The surface this nanobody covers on its target, an acyl-CoA thioester hydrolase from Alphaproteobacteria, is a patch of strands and neighbouring loops, where nonpolar side chains lie among positively charged ones. All structures and binding effects described here come from computation rather than measurement.

Target sequence: MPHIHSLRVYYEDTDMAGIVYYANYLKFIERGRSEWVRDLGVDQNALKDEQGIVFAVRRVEADYLAPARLDDLLDVETRLVQVKGASFVMEQRVMRGERVLFAARVVVATMTTDGRPARIPAYIRARM

Starting nanobody: EVQLVESGGGLVQAGGSLRLSCVASGITGGLDYMAWYRQPPGNERDWVATIVGEQTFYADSVKGRFTVSRDNAKNTLYLQMNSLEPEDTATYYCWDGWSEIWGQGTLVTVSS

Modelled complex:
């Protein structure tokens, strides 16, 4: 089942045209990914501090399909679609009800804090 | 199928320079997560450099001397190696982070 993170559009998210500024969709889906990781039982601070491993977004491919406006209630849908040894791919959508407003494919690399490619820890991969 | 072919290795005097190439074939979606490794004779394969998105990272032993770059139009990853030392003698491998495929390697020998 896809993960859902819900949010409301506030004035700070909108531009002078009264719609969500396009770059803020990336912030919405980042929150979705952060909550998805949290729900796996993964503490990213502990992962970094204790194992020296971080997740880094290396690619986002996105379509802007329809606007969102002040006070809209949005659902950020996150679905894991592919897992490799040192990377994984997610598809994310920002939705108002059944309507898709924004869709993205996000590629995440696993690496050490000094930039060496790293394998996804086995205990994390098992929960995916 | 992704294939990686390294080239540009050879014999060079200490203090010299070499530029290694890694030509990728197949579908990779770009060269957005790639690395260079090296295996000194009789030793384990060591990490050298990573390129991920627009960022580059280097092992401490090569920082300031080696530069990783790419040409997406040619599907080619490069490693510019300057100020070479005998300790840099190794077989150099490229690695694609998406497919997790290794190249066959290119030998670099640095004579004193």
């Amino acid at each position: 089942m896809p993960h859902i993170h819900s949010l409301r559009v506030y004035y700070e998210d909108t531009d002078m045209a009264g719609i969500v500024y396009y770059a803020n969709y990336l912030k919405f889906i980042e929150r979705g990914r952060s909550e998805w990781v949290r729900d796996l039982g993964v503490d990213q601070n502990a992962l970094k501090d204790e194992q020296g491993i971080v997740f880094a977004v290396r690619r986002v491919e996105a379509d802007y399909l329809a606007p969102a406006r002040l006070d809209d209630l949005l659902d950020v849908e996150t679905r894991l679609v592919q897992v490799k040894g040192a990377s994984f791919v997610m598809e994310q959508r920002v939705m108002r009800g059944e309507r898709v407003l924004f869709a993205a494919r996000v590629v995440v690399a696993t690496m050490t804090t000094d930039g060496r490619p790293a394998r996804i820890p086995a205990y994390i991969r098992a929960r995916m | 199928e992704v294939q990686l072919v390294e080239s540009g290795g050879g014999l060079v005097q200490a203090g010299g320079s070499l530029r290694l190439s890694c030509v990728a074939s197949g579908i990779t979606g770009g060269l957005d997560y790639m690395a260079w490794y090296r295996q000194p004779p009789g030793n384990e394969r060591d990490w050298v450099a990573t390129i991920v998105g627009e960022q580059t990272f280097y092992a401490d032993s090569v920082k300031g001397r080696f530069t990783v770059s790419r040409d997406n139009a040619k599907n080619t990853l490069y490693l510019q190696m300057n100020s070479l030392e005998p300790e840099d003698t190794a077989t150099y491998y490229c690695w694609d982070g998406w497919s997790e495929i290794w190249g066959q390697g290119t030998l670099v020998t640095v004579s004193s």

Residues are numbered sequentially along each chain, not by an antibody scheme. At the outset, the binder's CDR1 reaches target R59 and A109, its CDR2 lies against target R58, M111 and G115, and its CDR3 meets the target loop from K84 to A86. Each mutant is made from, and compared with, the baseline, meaning the best design so far.

Problem: Is the mutant with F to Y at position 57 worth synthesizing for tighter binding?

Solution: Probably not; predicted binding looks unchanged. This CDR2 residue rests against target D114 and G115. Tyrosine keeps the ring, adds a hydroxyl and also reaches target M111, to no evident benefit. The baseline stays.

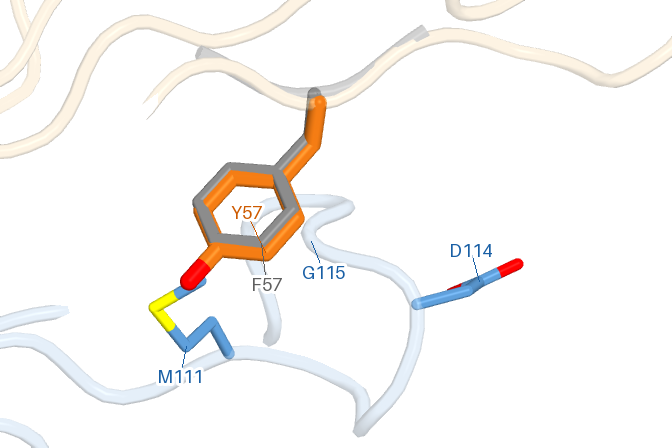
F to Y at binder position 57, with the old side chain in gray, the new one in orange, and target M111, D114 and G115 in blue. Here and below, any dashes link polar atoms that lie close in one sampled model; the text counts only contacts that most of the models share.

Problem: Does V to F at position 52 favour binding or disfavour it?

Solution: It favours it in the prediction, and this mutant becomes the baseline. Valine in CDR2 touches target R58 and M111, while phenylalanine also reaches target A56 and A109, probably filling a nonpolar patch more completely. Among other shifts, binder Y33 loses its hydrogen bond to the backbone of target T110, and binder W98 gains a backbone hydrogen bond to target K84.

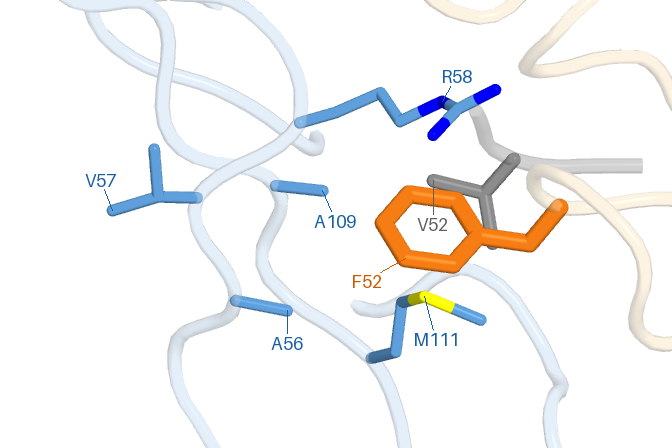
V to F at binder position 52, with target A56, R58, A109 and M111.

Problem: On this new baseline, would you keep F to Y at position 57 or drop it?

Solution: Either way; modelled binding barely shifts, so the baseline stays. Tyrosine remains on target D114 and G115 but lacks the contact that phenylalanine now makes with target M111. Binder D32 also loses its salt bridge to target R59, apparently at little cost.

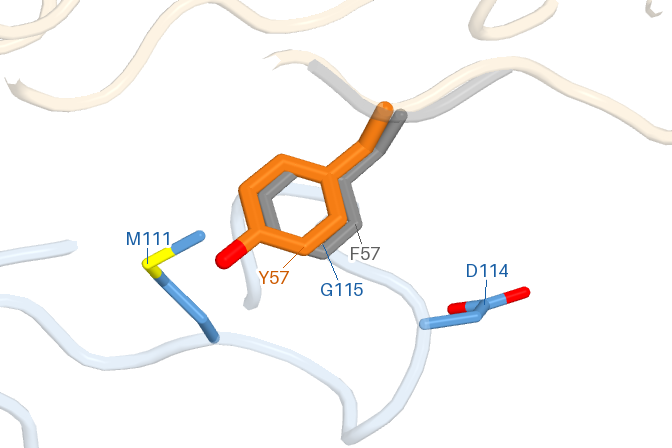
F to Y at binder position 57, beside target M111, D114 and G115.

Problem: Predict how D to K at position 32, W to L at position 95 and G to P at position 97 together affect complex formation.

Solution: It is predicted to be disfavoured. Binder D32 in CDR1 forms salt bridges with target R58 and R59, whereas lysine, which shares their charge, finds no lasting contact. In CDR3, leucine gives up tryptophan's contacts with target A86 and P117, although the new proline reaches the latter. The blame cannot be divided from this mutant alone.

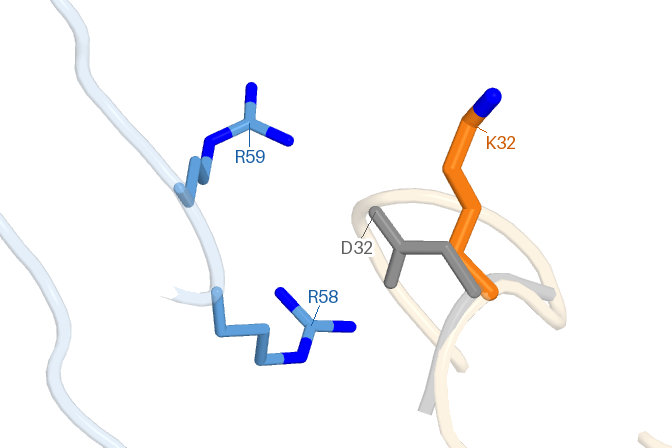
D to K at binder position 32, with target R58 and R59.

Problem: Is G to S at position 29 worth making if the goal is tighter binding?

Solution: Probably not; computed binding is about the same. Glycine in CDR1 only grazes target R59. With serine, a backbone hydrogen bond forms there, perhaps merely replacing one to water. Glycine stays.

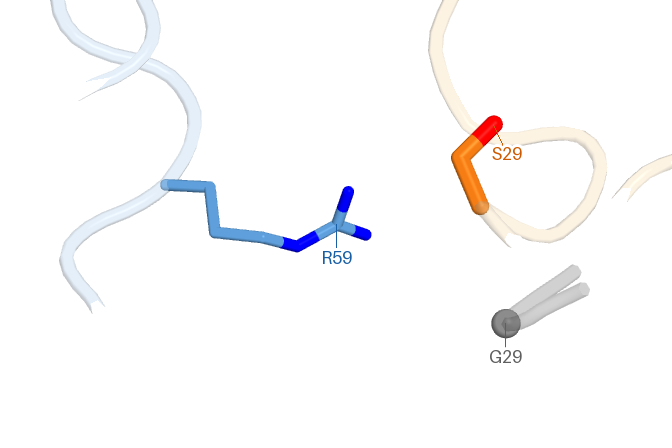
G to S at binder position 29 near target R59, with the old binder laid onto the new pose.

Problem: Does S to T at position 99 help binding or hinder it?

Solution: Neither, the prediction suggests. Both residues only brush target K84 from CDR3, so threonine's extra methyl group seems to have little to act on. Serine stays.

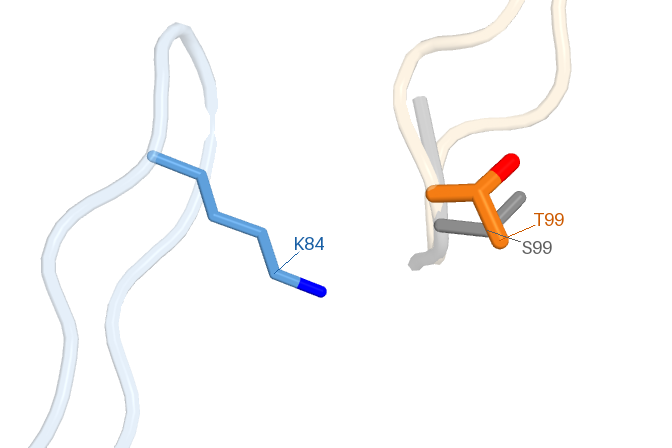
S to T at binder position 99, with target K84.

Problem: Would you keep or drop T to N at position 50?

Solution: Drop it; predicted binding suffers badly. Threonine in CDR2 hydrogen-bonds to the backbone of target G115. Asparagine does so too and also touches target P117, while binder W47 in the framework loses contact with target G115. These changes do not readily explain so large a loss, though threonine's compact, branched shape may matter.

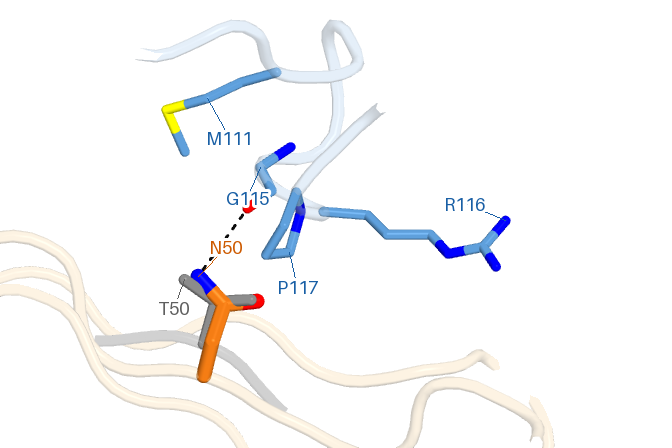
T to N at binder position 50, with target M111, G115, R116 and P117.

Problem: What happens to complex formation with G to P at position 29, D to N at position 32 and F to L at position 52?

Solution: It is predicted to be disfavoured. Proline settles against target R58 and R59, but neutral asparagine cannot keep aspartate's salt bridges to them. Leucine touches target R58 and M111 without reaching target A56 and A109, much like the original valine. Lost charge pairing and reduced nonpolar coverage could both contribute.

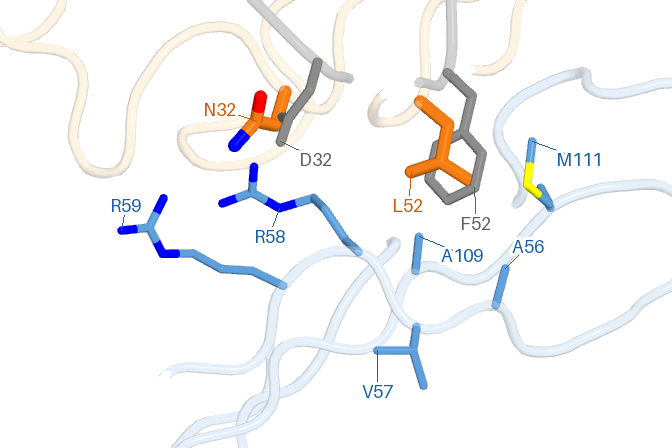
F to L at binder position 52 and D to N at position 32, with target A56, R58, R59, A109 and M111.

Problem: Is the mutant with Y to L at position 33 worth synthesizing?

Solution: No, it is expected to bind worse. Tyrosine in CDR1 spans target A109, M111 and P117, and leucine trades these for target R58. A broad ring probably covers this nonpolar surface in a way that a shorter, branched side chain cannot.

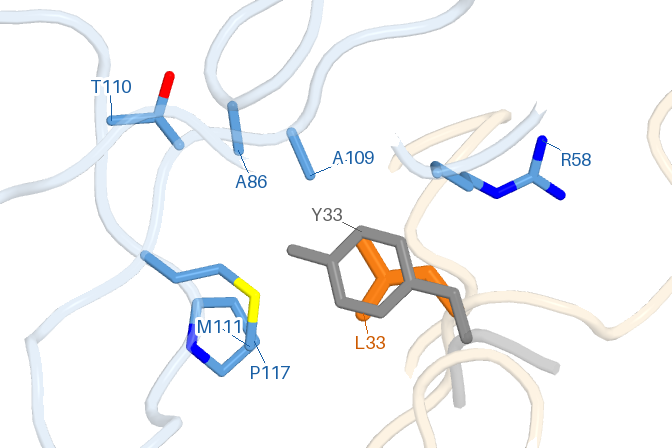
Y to L at binder position 33, with target R58, A109, M111 and P117.

Problem: Does D to F at position 32 favour binding or disfavour it?

Solution: It disfavours it, as modelled. Phenylalanine still leans on target R58, but the salt bridges to target R58 and R59 disappear. Since this substitution comes alone, it suggests that the negative charge offers something that simple contact does not.

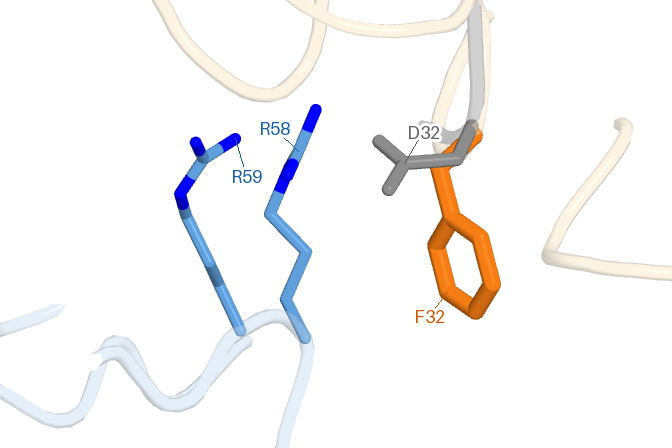
D to F at binder position 32, with target R58 and R59.

Problem: Would you keep a mutant combining T to L at position 50, F to K at position 57 and W to F at position 98?

Solution: Drop it; computed binding falls sharply. Leucine has no hydroxyl to bond with the backbone of target G115, and lysine loses the ring's contacts with target M111 and D114. In CDR3, phenylalanine keeps target R58 and V107 but loses target S87, A109 and the backbone hydrogen bond to target K84. Position 50 is a plausible culprit given the asparagine mutant, but it is not isolated here.

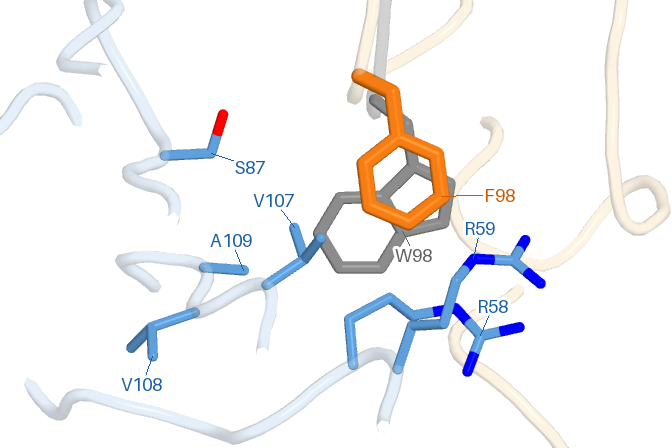
W to F at binder position 98, with target R58, S87, V107 and A109.

Problem: Predict the effect of W to S at position 95 on complex formation.

Solution: It is predicted to be strongly disfavoured. Tryptophan bridges target A86 and P117, which lie on separate loops, and the small serine holds neither. Binder W98 and E100 also lose hydrogen bonds to target K84 and G85 respectively, so the large ring may help seat the rest of CDR3.

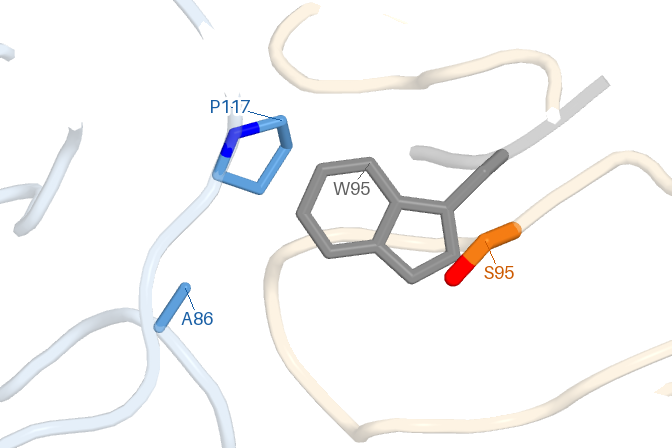
W to S at binder position 95, with target A86 and P117.

Problem: Is F to D at position 52 worth making for tighter binding?

Solution: No, it is expected to bind far worse. Aspartate gains a salt bridge to target R58 but abandons target A56, A109 and M111. Meanwhile binder D32 loses its own salt bridges to target R58 and R59. The new charge pair thus seems to displace existing ones while leaving the nonpolar patch poorly covered.

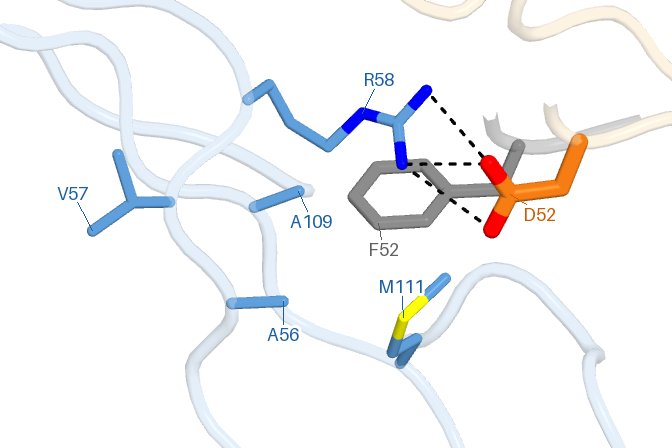
F to D at binder position 52, with target A56, R58, A109 and M111.

Problem: Does E to R at position 100 help binding or hinder it?

Solution: It greatly hinders predicted binding. Glutamate in CDR3 hydrogen-bonds to the backbone of target G85 and A86, next to target K84. The mutant cannot be placed reliably, so its contacts are unknown. Arginine is probably unsuitable because it cannot accept bonds from backbone NH groups and brings positive charge toward a lysine.

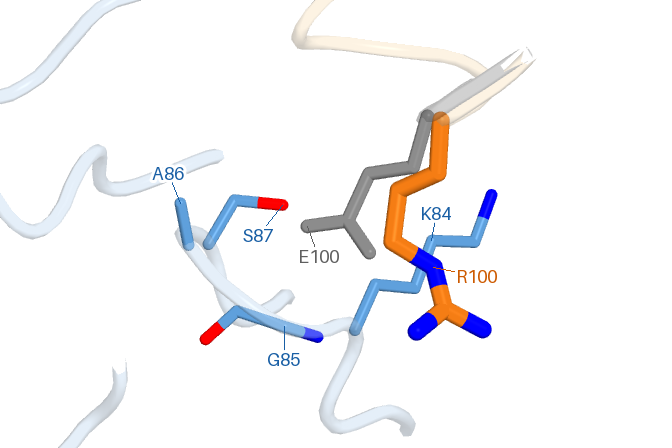
E to R at binder position 100, with target K84, G85, A86 and S87.

Problem: Would you keep a mutant combining G to K at position 53, F to Y at position 57 and W to G at position 98?

Solution: Keep it; predicted binding improves, and all three substitutions enter the baseline. In CDR2, where glycine hardly meets target R58, lysine lies against it and hydrogen-bonds to the backbone of target V57. Tyrosine stays on target D114 and G115. Glycine at position 98 sheds tryptophan's contacts with target S87, V107 and A109, only skimming target R58 and K84. Tyrosine alone makes little difference, so the gain probably involves position 53, position 98 or both.

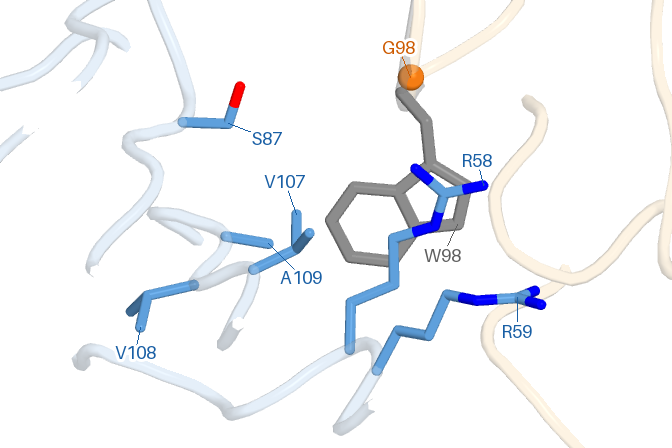
W to G at binder position 98, with target R58, S87, V107 and A109.

Problem: How does F to K at position 52 affect complex formation?

Solution: It is predicted to be heavily disfavoured. The ring covering target A56, R58, A109 and M111 is gone, and no dependable arrangement of the complex emerges. A positive charge is presumably unwelcome on a nonpolar patch beside an arginine.

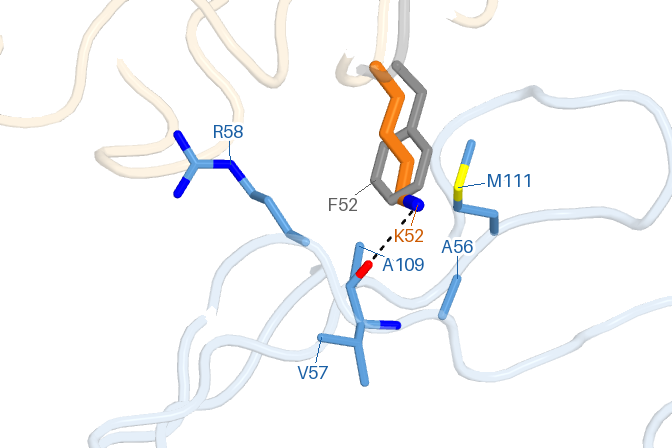
F to K at binder position 52, with target A56, R58, A109 and M111.

Problem: Is a mutant with D to M at position 32, F to W at position 52 and E to M at position 100 worth synthesizing?

Solution: No, its computed binding is far worse. The methionines remove the carboxylates that engage target R58 and the backbone of target G85 and A86, while tryptophan adds bulk where phenylalanine meets target A56 and M111. The mutant's placement is too uncertain to read contacts from, and tryptophan's own effect remains unknown.

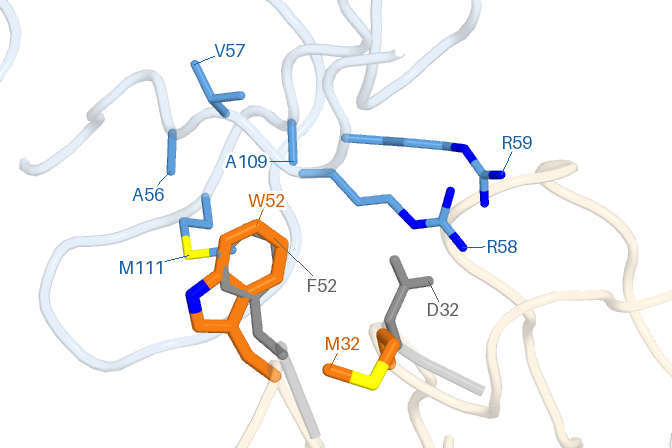
F to W at binder position 52 and D to M at position 32, with target A56, R58, R59, A109 and M111.

Problem: Does Y to W at position 33 favour binding or disfavour it?

Solution: It favours predicted binding and joins the baseline. Tryptophan retains tyrosine's contacts with target R58, A109, M111 and P117 and extends to target A86. Binder G29 also gains a backbone hydrogen bond to target R58. Together with the leucine mutant, this suggests that the site rewards a wide aromatic face.

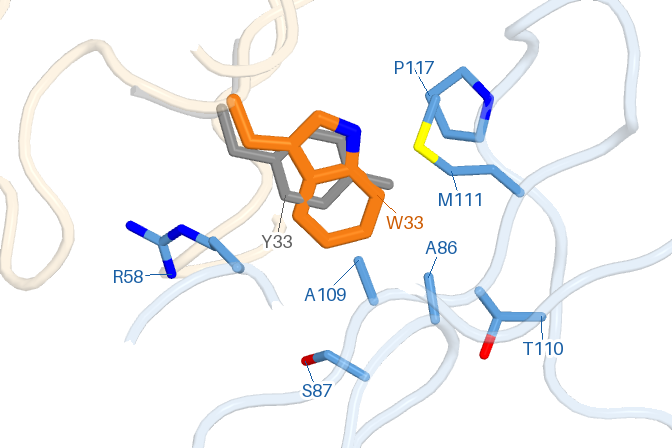
Y to W at binder position 33, with target R58, A86, A109, M111 and P117.

The best design overall carries Y to W at position 33, V to F at position 52, G to K at position 53, F to Y at position 57 and W to G at position 98. It is predicted to bind far better than the starting nanobody, and its interface is modelled with confidence.

Its sequence: EVQLVESGGGLVQAGGSLRLSCVASGITGGLDWMAWYRQPPGNERDWVATIFKEQTYYADSVKGRFTVSRDNAKNTLYLQMNSLEPEDTATYYCWDGGSEIWGQGTLVTVSS

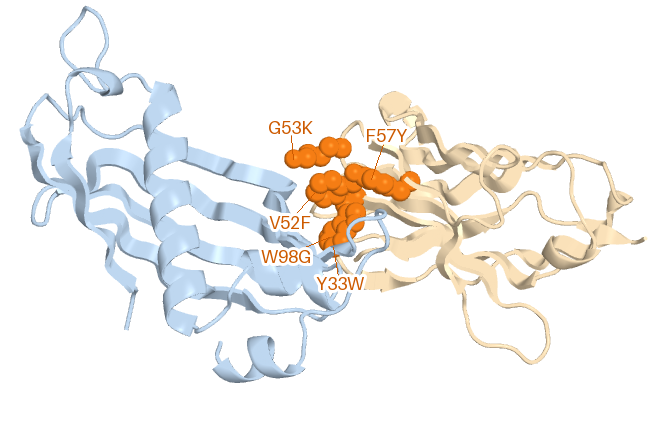
The whole final complex, with the target in pale blue, the binder in pale orange and the side chains that differ from the start as orange spheres.

Against this target, the predictions favour an aromatic centre: binder F52 over target A56, A109 and M111, binder W33 reaching from those strands to target A86 and P117, and binder W95 bridging the same two loop residues. Around it they favour specific polar partners, with binder D32 paired with target R58, binder T50 bonded to the backbone of target G115, and binder E100 bonded to the target backbone from G85 to S87. Binder K53 and G98 are supported only in combination, while positions 29, 57 and 99 tolerate the modest substitutions tried singly.

The predictions argue against either charge at binder position 52, smaller nonaromatic side chains at 33 or 95, replacing the threonine at 50, and giving up the acidic residues at 32 or 100.